Engineer: The target is the thiosulfate sulfurtransferase GlpE from Flavobacteriales.

Target sequence: MLKLFFYTLLVFLQSPFIQDVNKEEVENLLDKKILILDLRTEKEFMSGNIQGSFNLDFQKSEFIDNLENLDKNNEYMIYCMSGNRSRKASLIMKSLGFKVIYHYKNGYKDWIKD

Starting minibinder: SEDEDPDEGLSPEEKAEKKKYAKEIKEEVVEILKEEGLDPKDPDNLKLKYHLFKVFDRQVYGGKYSFSKKQVAEIAAA

Folding the sequences together gives this model.
Amino acid sequence: MLKLFFYTLLVFLQSPFIQDVNKEEVENLLDKKILILDLRTEKEFMSGNIQGSFNLDFQKSEFIDNLENLDKNNEYMIYCMSGNRSRKASLIMKSLGFKVIYHYKNGYKDWIKD
Amino acid sequence: SEDEDPDEGLSPEEKAEKKKYAKEIKEEVVEILKEEGLDPKDPDNLKLKYHLFKVFDRQVYGGKYSFSKKQVAEIAAA
């Protein structure tokens, strides 16, 4: 009767899958071999992005197809402009079995602040 | 051509079964949003519903029916 609830809770508590990171933590991650996904539109990406990032537009219908082509054992950092799209993308990536996701919650808006 | 009509060749019964299948997936997607504290009726969550529909169709239900991009968008919007 409680088997499904306990299983879900145990998995959630045993393994932190998504880690929120701030700007300073992002800067430290840039020195590592992580893959950076910019989830904004191509237009937003072309107007400025975090150096070394790959554009993978959350709004495109192909978003899932593009994610499925990625090696889910790699470590990823994801961001958008202000965290809304990237929060939703993190749920999708979790459901697809991605192992490690760093979520730059405050997004590109925060990155470009003086 | 690139399979422009995924309903081509479906009987009336298969079209009805496909609709019921899609509705069941949508209902599970809505429940996931609620569990995550997201309003399923908020237009800002439309793209999330679109993507989760595709995940559930492919990975949980095994892709029993073919859906065009337009059909998935309409299901997510409903």
């Amino acid at each position: 009767m409680l088997k499904l609830f306990f299983y879900t809770l145990l998995v959630f508590l045993q393994s932190p899958f998504i880690q929120d990171v701030n700007k300073e933590e992002v800067e430290n991650l840039l020195d590592k071999k992580i893959l950076i996904l910019d989830l904004r539109t191509e237009k937003e990406f072309m107007s400025g992005n975090i150096q070394g990032s790959f554009n993978l537009d959350f709004q495109k219908s192909e978003f899932i197809d593009n994610l499925e082509n990625l090696d889910k054992n790699n470590e990823y950092m994801i961001y958008c402009m202000s965290g809304n799209r990237s929060r939703k993308a993190s749920l999708i990536m979790k459901s697809l079995g991605f192992k490690v996701i760093y979520h730059y919650k405050n997004g590109y808006k925060d990155w470009i602040k003086d | 051509s690139e399979d422009e009509d995924p309903d081509e060749g479906l009987s009336p019964e298969e079209k009805a079964e496909k609709k019921k299948y899609a509705k069941e997936i949508k209902e599970e997607v809505v429940e996931i949003l609620k569990e995550e504290g997201l309003d399923p009726k908020d237009p800002d969550n439309l793209k999330l519903k679109y993507h989760l529909f595709k995940v559930f169709d492919r990975q949980v239900y095994g892709g029993k029916y073919s859906f065009s991009k337009k059909q998935v968008a309409e299901i997510a919007a409903a």

Analyst: All structures and binding effects here are computed predictions, not laboratory measurements.

Engineer: The first round puts arginine in place of the binder's Glu36, tyrosine in place of Asp44 and leucine in place of Gln59. What happens?

Analyst: The predicted effect is negative. Originally, Glu36 in helix 1 touches the target's Leu91 and hydrogen-bonds through its backbone to Arg87, while loop residue Asp44 does likewise with Lys88. Gln59 in helix 2 only grazes the target. The variant has no reliable placement, and no single edit can be blamed.

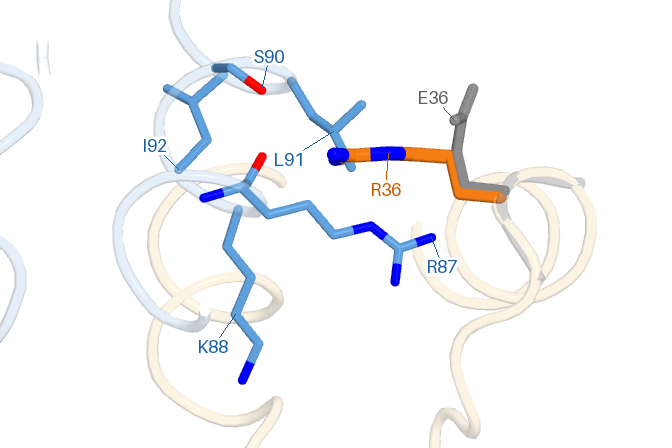
Arginine in place of Glu36, overlaid on the earlier pose near Arg87, Lys88 and Leu91, with the old side chain gray, the new orange and target residues blue. The close-ups each come from a single predicted structure, whose polar contacts are dashed; the text counts only contacts that most of the models share.

Engineer: And tyrosine in place of Glu36?

Analyst: The score is about level. Tyrosine keeps the contact with the target's Leu91 and exchanges the Arg87 bond for one to Lys94. The binder shifts, with gains and losses elsewhere that may cancel.

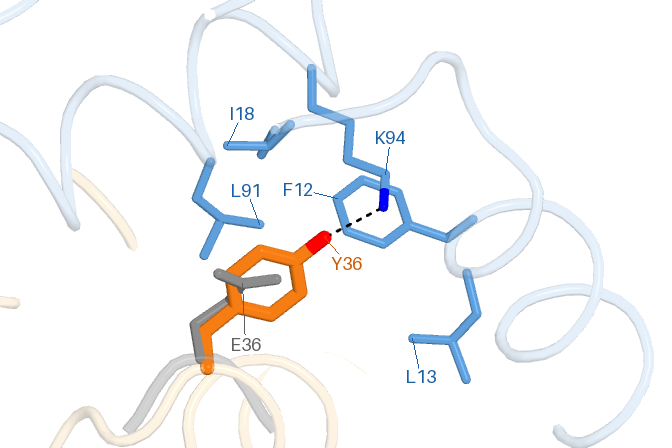
Tyrosine in place of Glu36, with target Leu91 and Lys94.

Engineer: What about glutamate in place of Leu48?

Analyst: It is inferior by the score. Leu48, in helix 2, lies against the target's Lys88 and Ile92, whereas the variant finds no dependable pose. Burying a charge against isoleucine probably costs more than the nearby lysine repays.

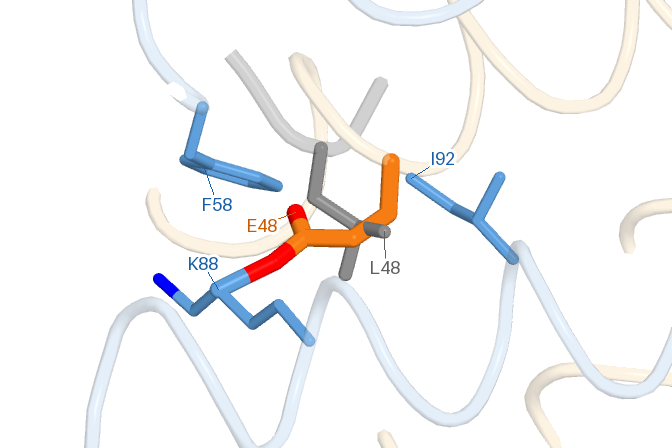
Glutamate in place of Leu48, with target Phe58, Lys88 and Ile92.

Engineer: How does arginine in place of the binder's Gln59 fare?

Analyst: The predicted effect is strongly positive, making this the current lead. Glutamine only brushed the target's Glu68, Ser95 and Leu96. Arginine rests against Leu96 and hydrogen-bonds to its backbone, plausibly thanks to its longer reach. The binder's Asp44 also gains a hydrogen bond to Asn84 and a salt bridge to Lys88.

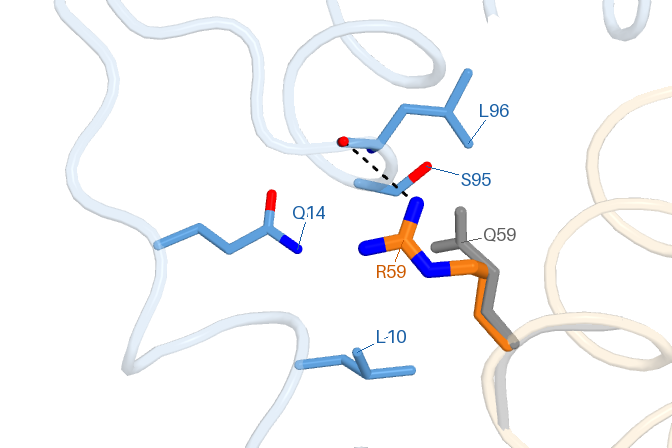
Arginine in place of Gln59, with target Ser95 and Leu96.

Engineer: Next door, asparagine in place of Arg58?

Analyst: That is far inferior by the score. Arg58 forms salt bridges from helix 2 to the target's Asp65 and Glu68. Short, neutral asparagine cannot reproduce them, which may explain why the modelled pose becomes unreliable.

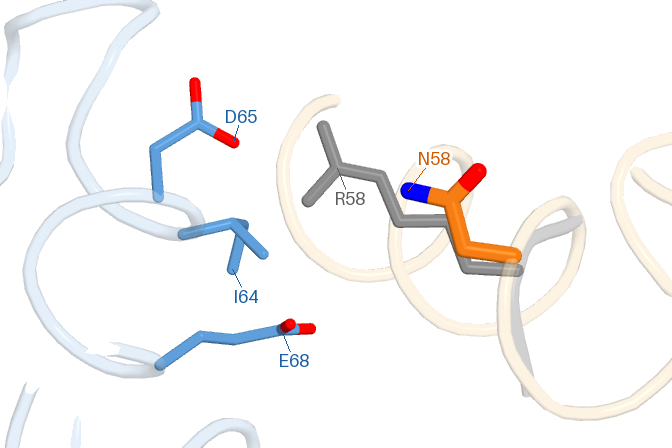
Asparagine in place of Arg58, overlaid on the earlier pose near target Asp65 and Glu68.

Engineer: Alanine in place of Glu8?

Analyst: The predicted effect is neutral. Neither side chain makes lasting contact with the target from this loop.

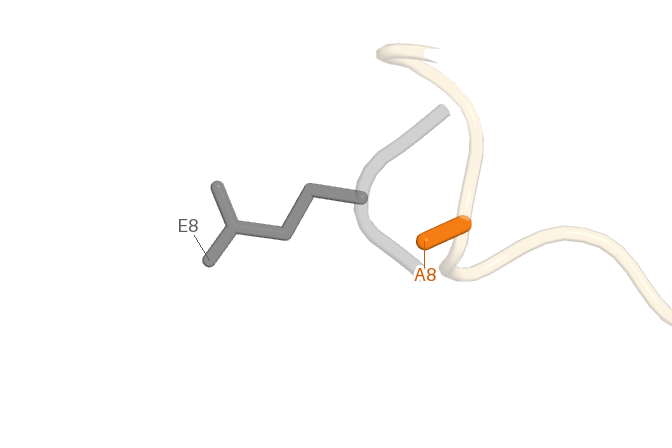
Alanine in place of Glu8, with no target residue close enough to draw.

Engineer: What does leucine in place of Asp44 do?

Analyst: Its predicted effect is negative. The backbone bond to the target's Lys88 survives, but the salt bridge and the Asn84 hydrogen bond disappear. This polar patch seems to favor a carboxylate.

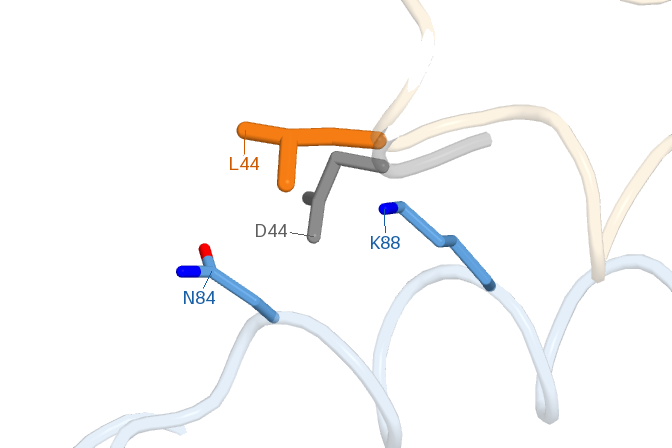
Leucine in place of Asp44, with target Asn84 and Lys88.

Engineer: And tyrosine in place of Phe67?

Analyst: It is superior by the score and joins Arg59 in the current lead. Neither ring steadily touches the target from this loop. In helix 1, Glu24 gains contact with the target's Met1, including its backbone, and Glu28 hydrogen-bonds to Thr8. The contacts don't explain how the added hydroxyl brings that about.

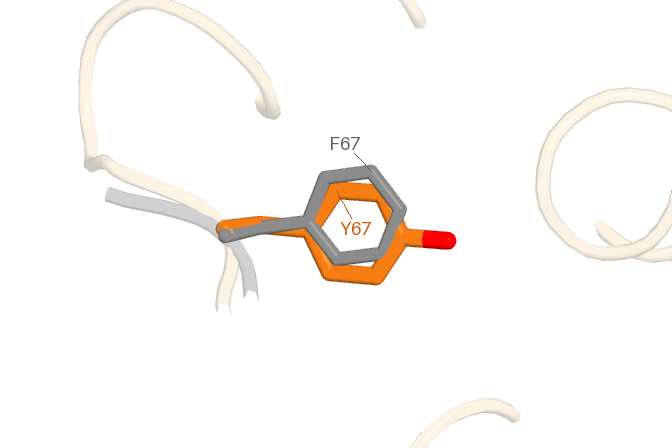
Tyrosine in place of Phe67, with no target residue close enough to draw.

Engineer: This round combines glutamine in place of Glu28, isoleucine in place of Asn45 and glutamine in place of Arg58. The result?

Analyst: A large negative predicted effect, with no trustworthy pose. In the lead, Glu28 meets the target's Leu4 and Thr8, loop residue Asn45 hydrogen-bonds to Lys88, and Arg58 pairs with Asp65. Losing that charge again is a plausible cause, but the edits aren't separated.

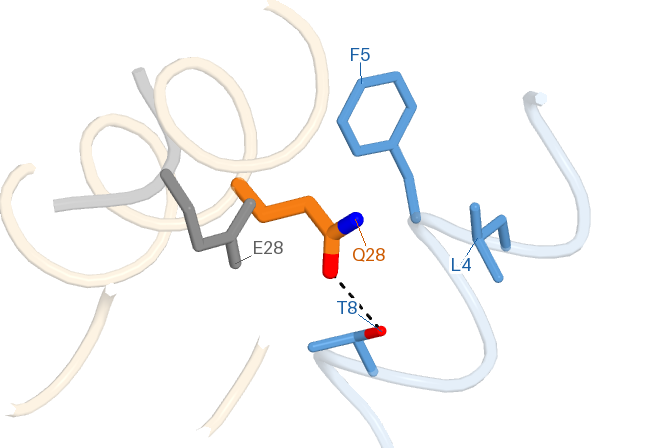
Glutamine in place of Glu28, with target Leu4, Phe5 and Thr8.

Engineer: What about alanine in place of Glu8 on this lead?

Analyst: Again the score hardly moves, and the position stays clear of the target.

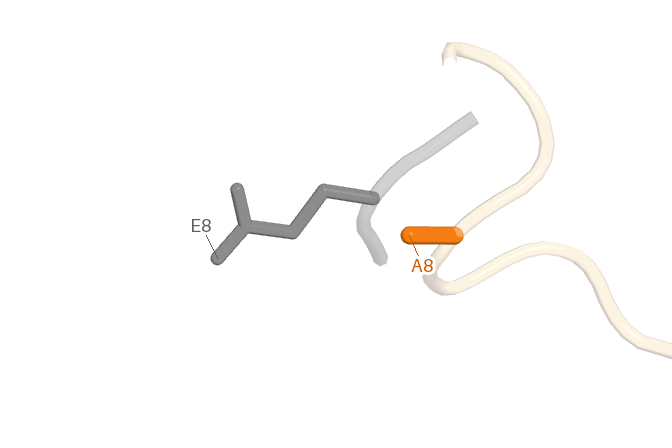
Alanine in place of Glu8, with no target residue in drawing range.

Engineer: Now leucine in place of Val55, isoleucine in place of Phe56 and serine in place of Arg59?

Analyst: The combination is far inferior by the score. In the lead's helix 2, Val55 nestles against the target's Ile64, Ser95 and Leu96, and Phe56 against Leu4 and Tyr7. Arg59 touches Tyr7 and Leu96 and forms a salt bridge with Glu68. Reshaping all three leaves the placement uncertain, with no one culprit identifiable.

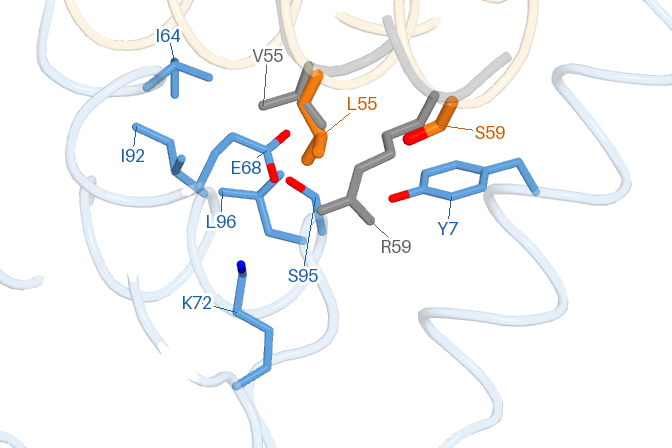
Leucine in place of Val55 and serine in place of Arg59, overlaid on the earlier pose near target Ile64, Glu68 and Leu96.

Engineer: Valine in place of Glu28?

Analyst: The predicted effect is strongly negative. Valine leaves the target's Leu4 and Thr8 for Phe5 and Leu9. The binder moves, losing hydrogen bonds to Met1, Arg87 and Asn84. Glutamate's bond to Thr8 may help hold this particular lead in position.

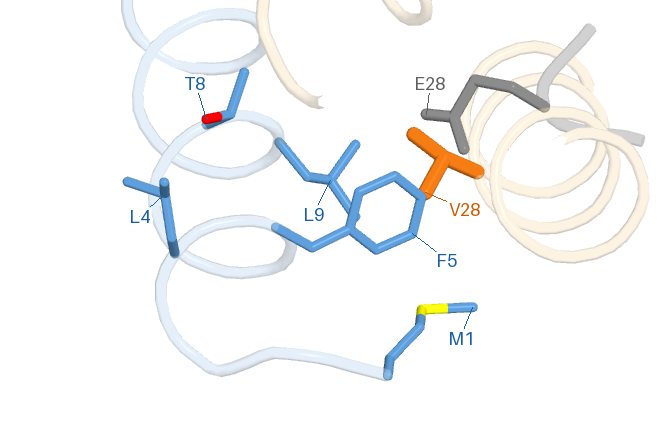
Valine in place of Glu28, with target Leu4, Phe5, Thr8 and Leu9.

Engineer: How about tyrosine in place of Val55?

Analyst: By the score, it is much inferior. The ring touches the target's Phe12 and Ser95, abandoning Ile64 and Leu96, and helix 1 loses contacts with Met1 and Leu4 as the pose changes. Tyrosine is probably too bulky for valine's niche.

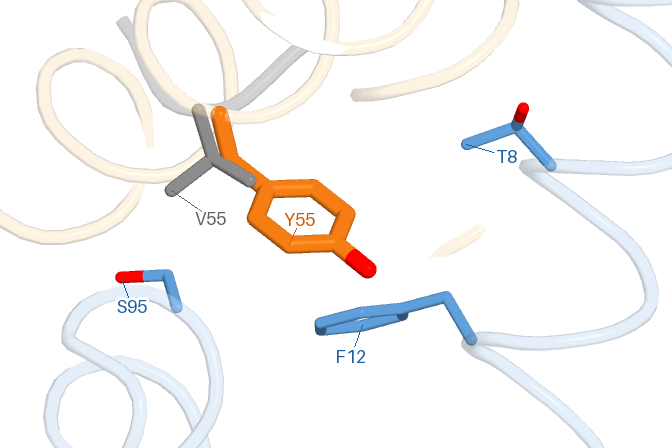
Tyrosine in place of Val55, with target Thr8, Phe12 and Ser95.

Engineer: And glutamate in place of Tyr50?

Analyst: Here the predicted effect is heavily negative. Tyr50, in helix 2, leans on the target's Ser61. Glutamate makes no steady contact, and the binder shifts, again losing contacts with Met1 and Leu4. The ring's broad surface may brace this edge.

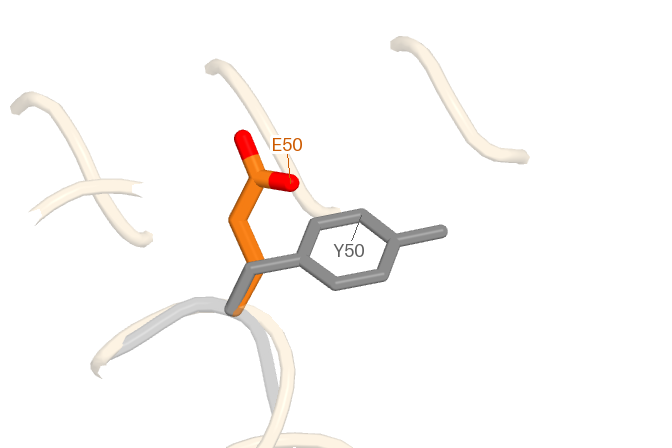
Glutamate in place of Tyr50, with no target residue close enough to draw.

Engineer: What comes of alanine in place of Glu8, valine in place of Glu28 and methionine in place of Lys47 together?

Analyst: The trio is superior by the score, and all three edits enter the current lead. Met47, in helix 2, keeps lysine's contacts with the target's Phe58 and Gln59, though not the hydrogen bond to the latter's backbone. Val28 loses Thr8 but this time stays against Leu4, and Ala8 remains out of contact. An uncharged chain may suit Phe58, but methionine is never tested alone. Since Val28 alone fares badly, its effect appears to depend on context.

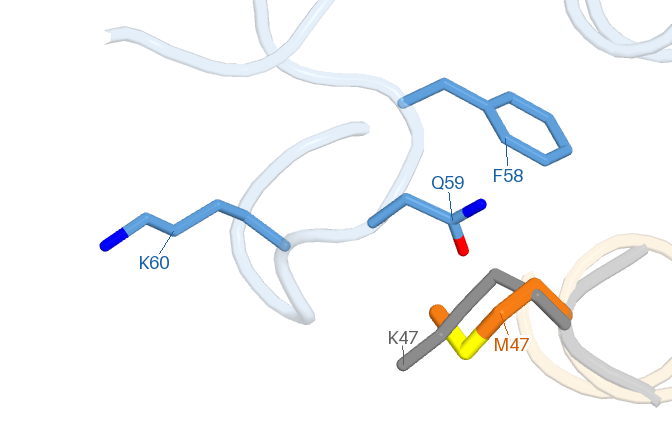
Methionine in place of Lys47, with target Phe58, Gln59 and Lys60.

Engineer: Leucine in place of Lys54?

Analyst: The predicted effect is roughly nil, so lysine stays. This helix 2 position swaps a hydrogen bond to the target's Ser61 backbone for nonpolar contact with Ile64, apparently an even trade.

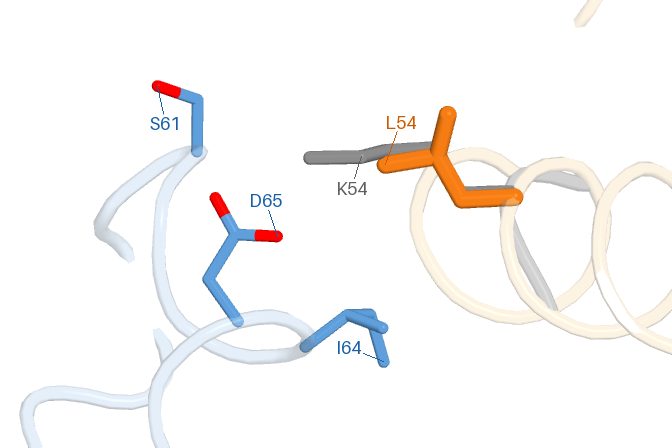
Leucine in place of Lys54, with target Ser61, Ile64 and Asp65.

Engineer: What about glutamate in place of Arg59?

Analyst: It proves far inferior by the score. Arginine lies against the target's Tyr7 and Leu96 and pairs with Glu68, despite the like charge of nearby Lys72. Glutamate keeps none of this, and the binder shifts. Shorter reach and repulsion from Glu68 are likely reasons.

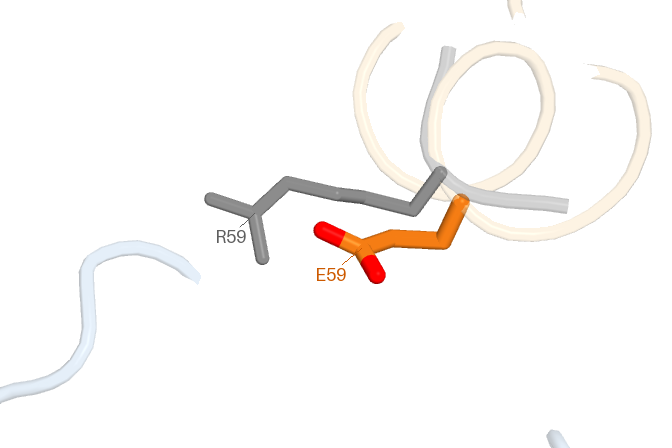
Glutamate in place of Arg59, with no target residue close enough to draw.

Engineer: Tyrosine in place of Phe56?

Analyst: The score is essentially unchanged, and phenylalanine stays. Tyrosine retains the target's Leu4 and Tyr7 and adds Thr8. Meanwhile the binder's Ile32 loses Phe12 and Asp44 loses its side-chain bonds, perhaps offsetting the gain.

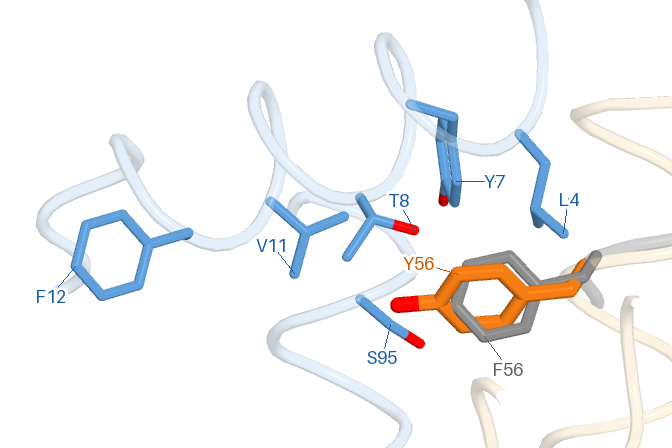
Tyrosine in place of Phe56, with target Leu4, Tyr7 and Thr8.

Engineer: And phenylalanine in place of Leu38, arginine in place of Tyr50 and methionine in place of Lys69?

Analyst: Together their predicted effect is strongly negative. Loop position 38 extends its contact from the target's Arg87 to Lys88 and Leu91. But Arg50 loses Ser61, and Met69 in helix 3 loses both Ser61 and lysine's salt bridge to Glu62. The pose shifts, possibly because that edge is released, though the edits can't be judged separately.

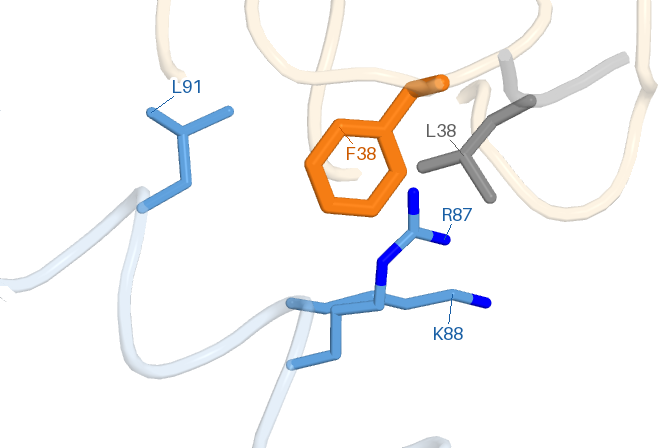
Phenylalanine in place of Leu38, with target Arg87, Lys88 and Leu91.

Engineer: Which design comes out best overall?

Analyst: The one carrying Ala8, Val28, Met47, Arg59 and Tyr67. It is far superior to the start by the score, with a confidently predicted interface.

Its sequence: SEDEDPDAGLSPEEKAEKKKYAKEIKEVVVEILKEEGLDPKDPDNLMLKYHLFKVFDRRVYGGKYSYSKKQVAEIAAA

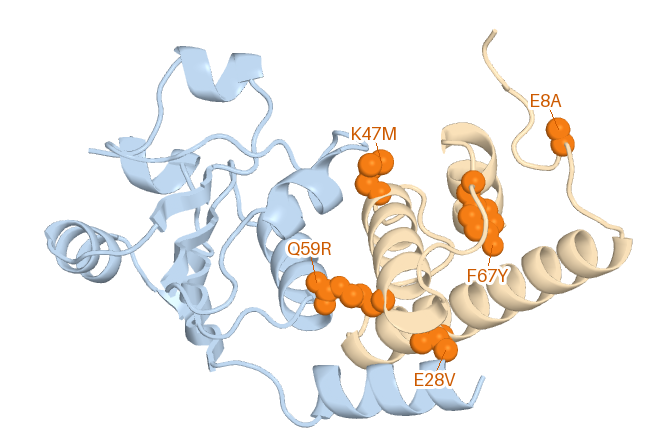
The final complex, with the target pale blue, the binder pale orange and side chains that differ from the start as orange spheres.

Engineer: So what does this target want from a binder?

Analyst: The predictions favor a helix 2 with a largely nonpolar center: the binder's Leu48 and Leu52 against the target's Ile92, compact Val55 against Ile64 and Leu96, and an aromatic ring at 56 against Leu4 and Tyr7. His51, never varied, sits among the target's Phe58, Phe63 and Ile64, with Met47 also against Phe58.

Around that center, they favor long, positive side chains at binder positions 58 and 59, facing the target's Asp65 and Glu68, and an aspartate at 44, facing Asn84 and Lys88. The binder's Tyr50 and Lys69 hold the edge at Ser61 and Glu62. Tyrosine at 67 seems to help indirectly, while positions 8, 36 and 54 tolerate the single edits tried.

The models argue against glutamate at 48, 50 or 59, a bulky ring at 55, removing the charge at 44 or 58, and adopting valine at 28 without its accompanying edits.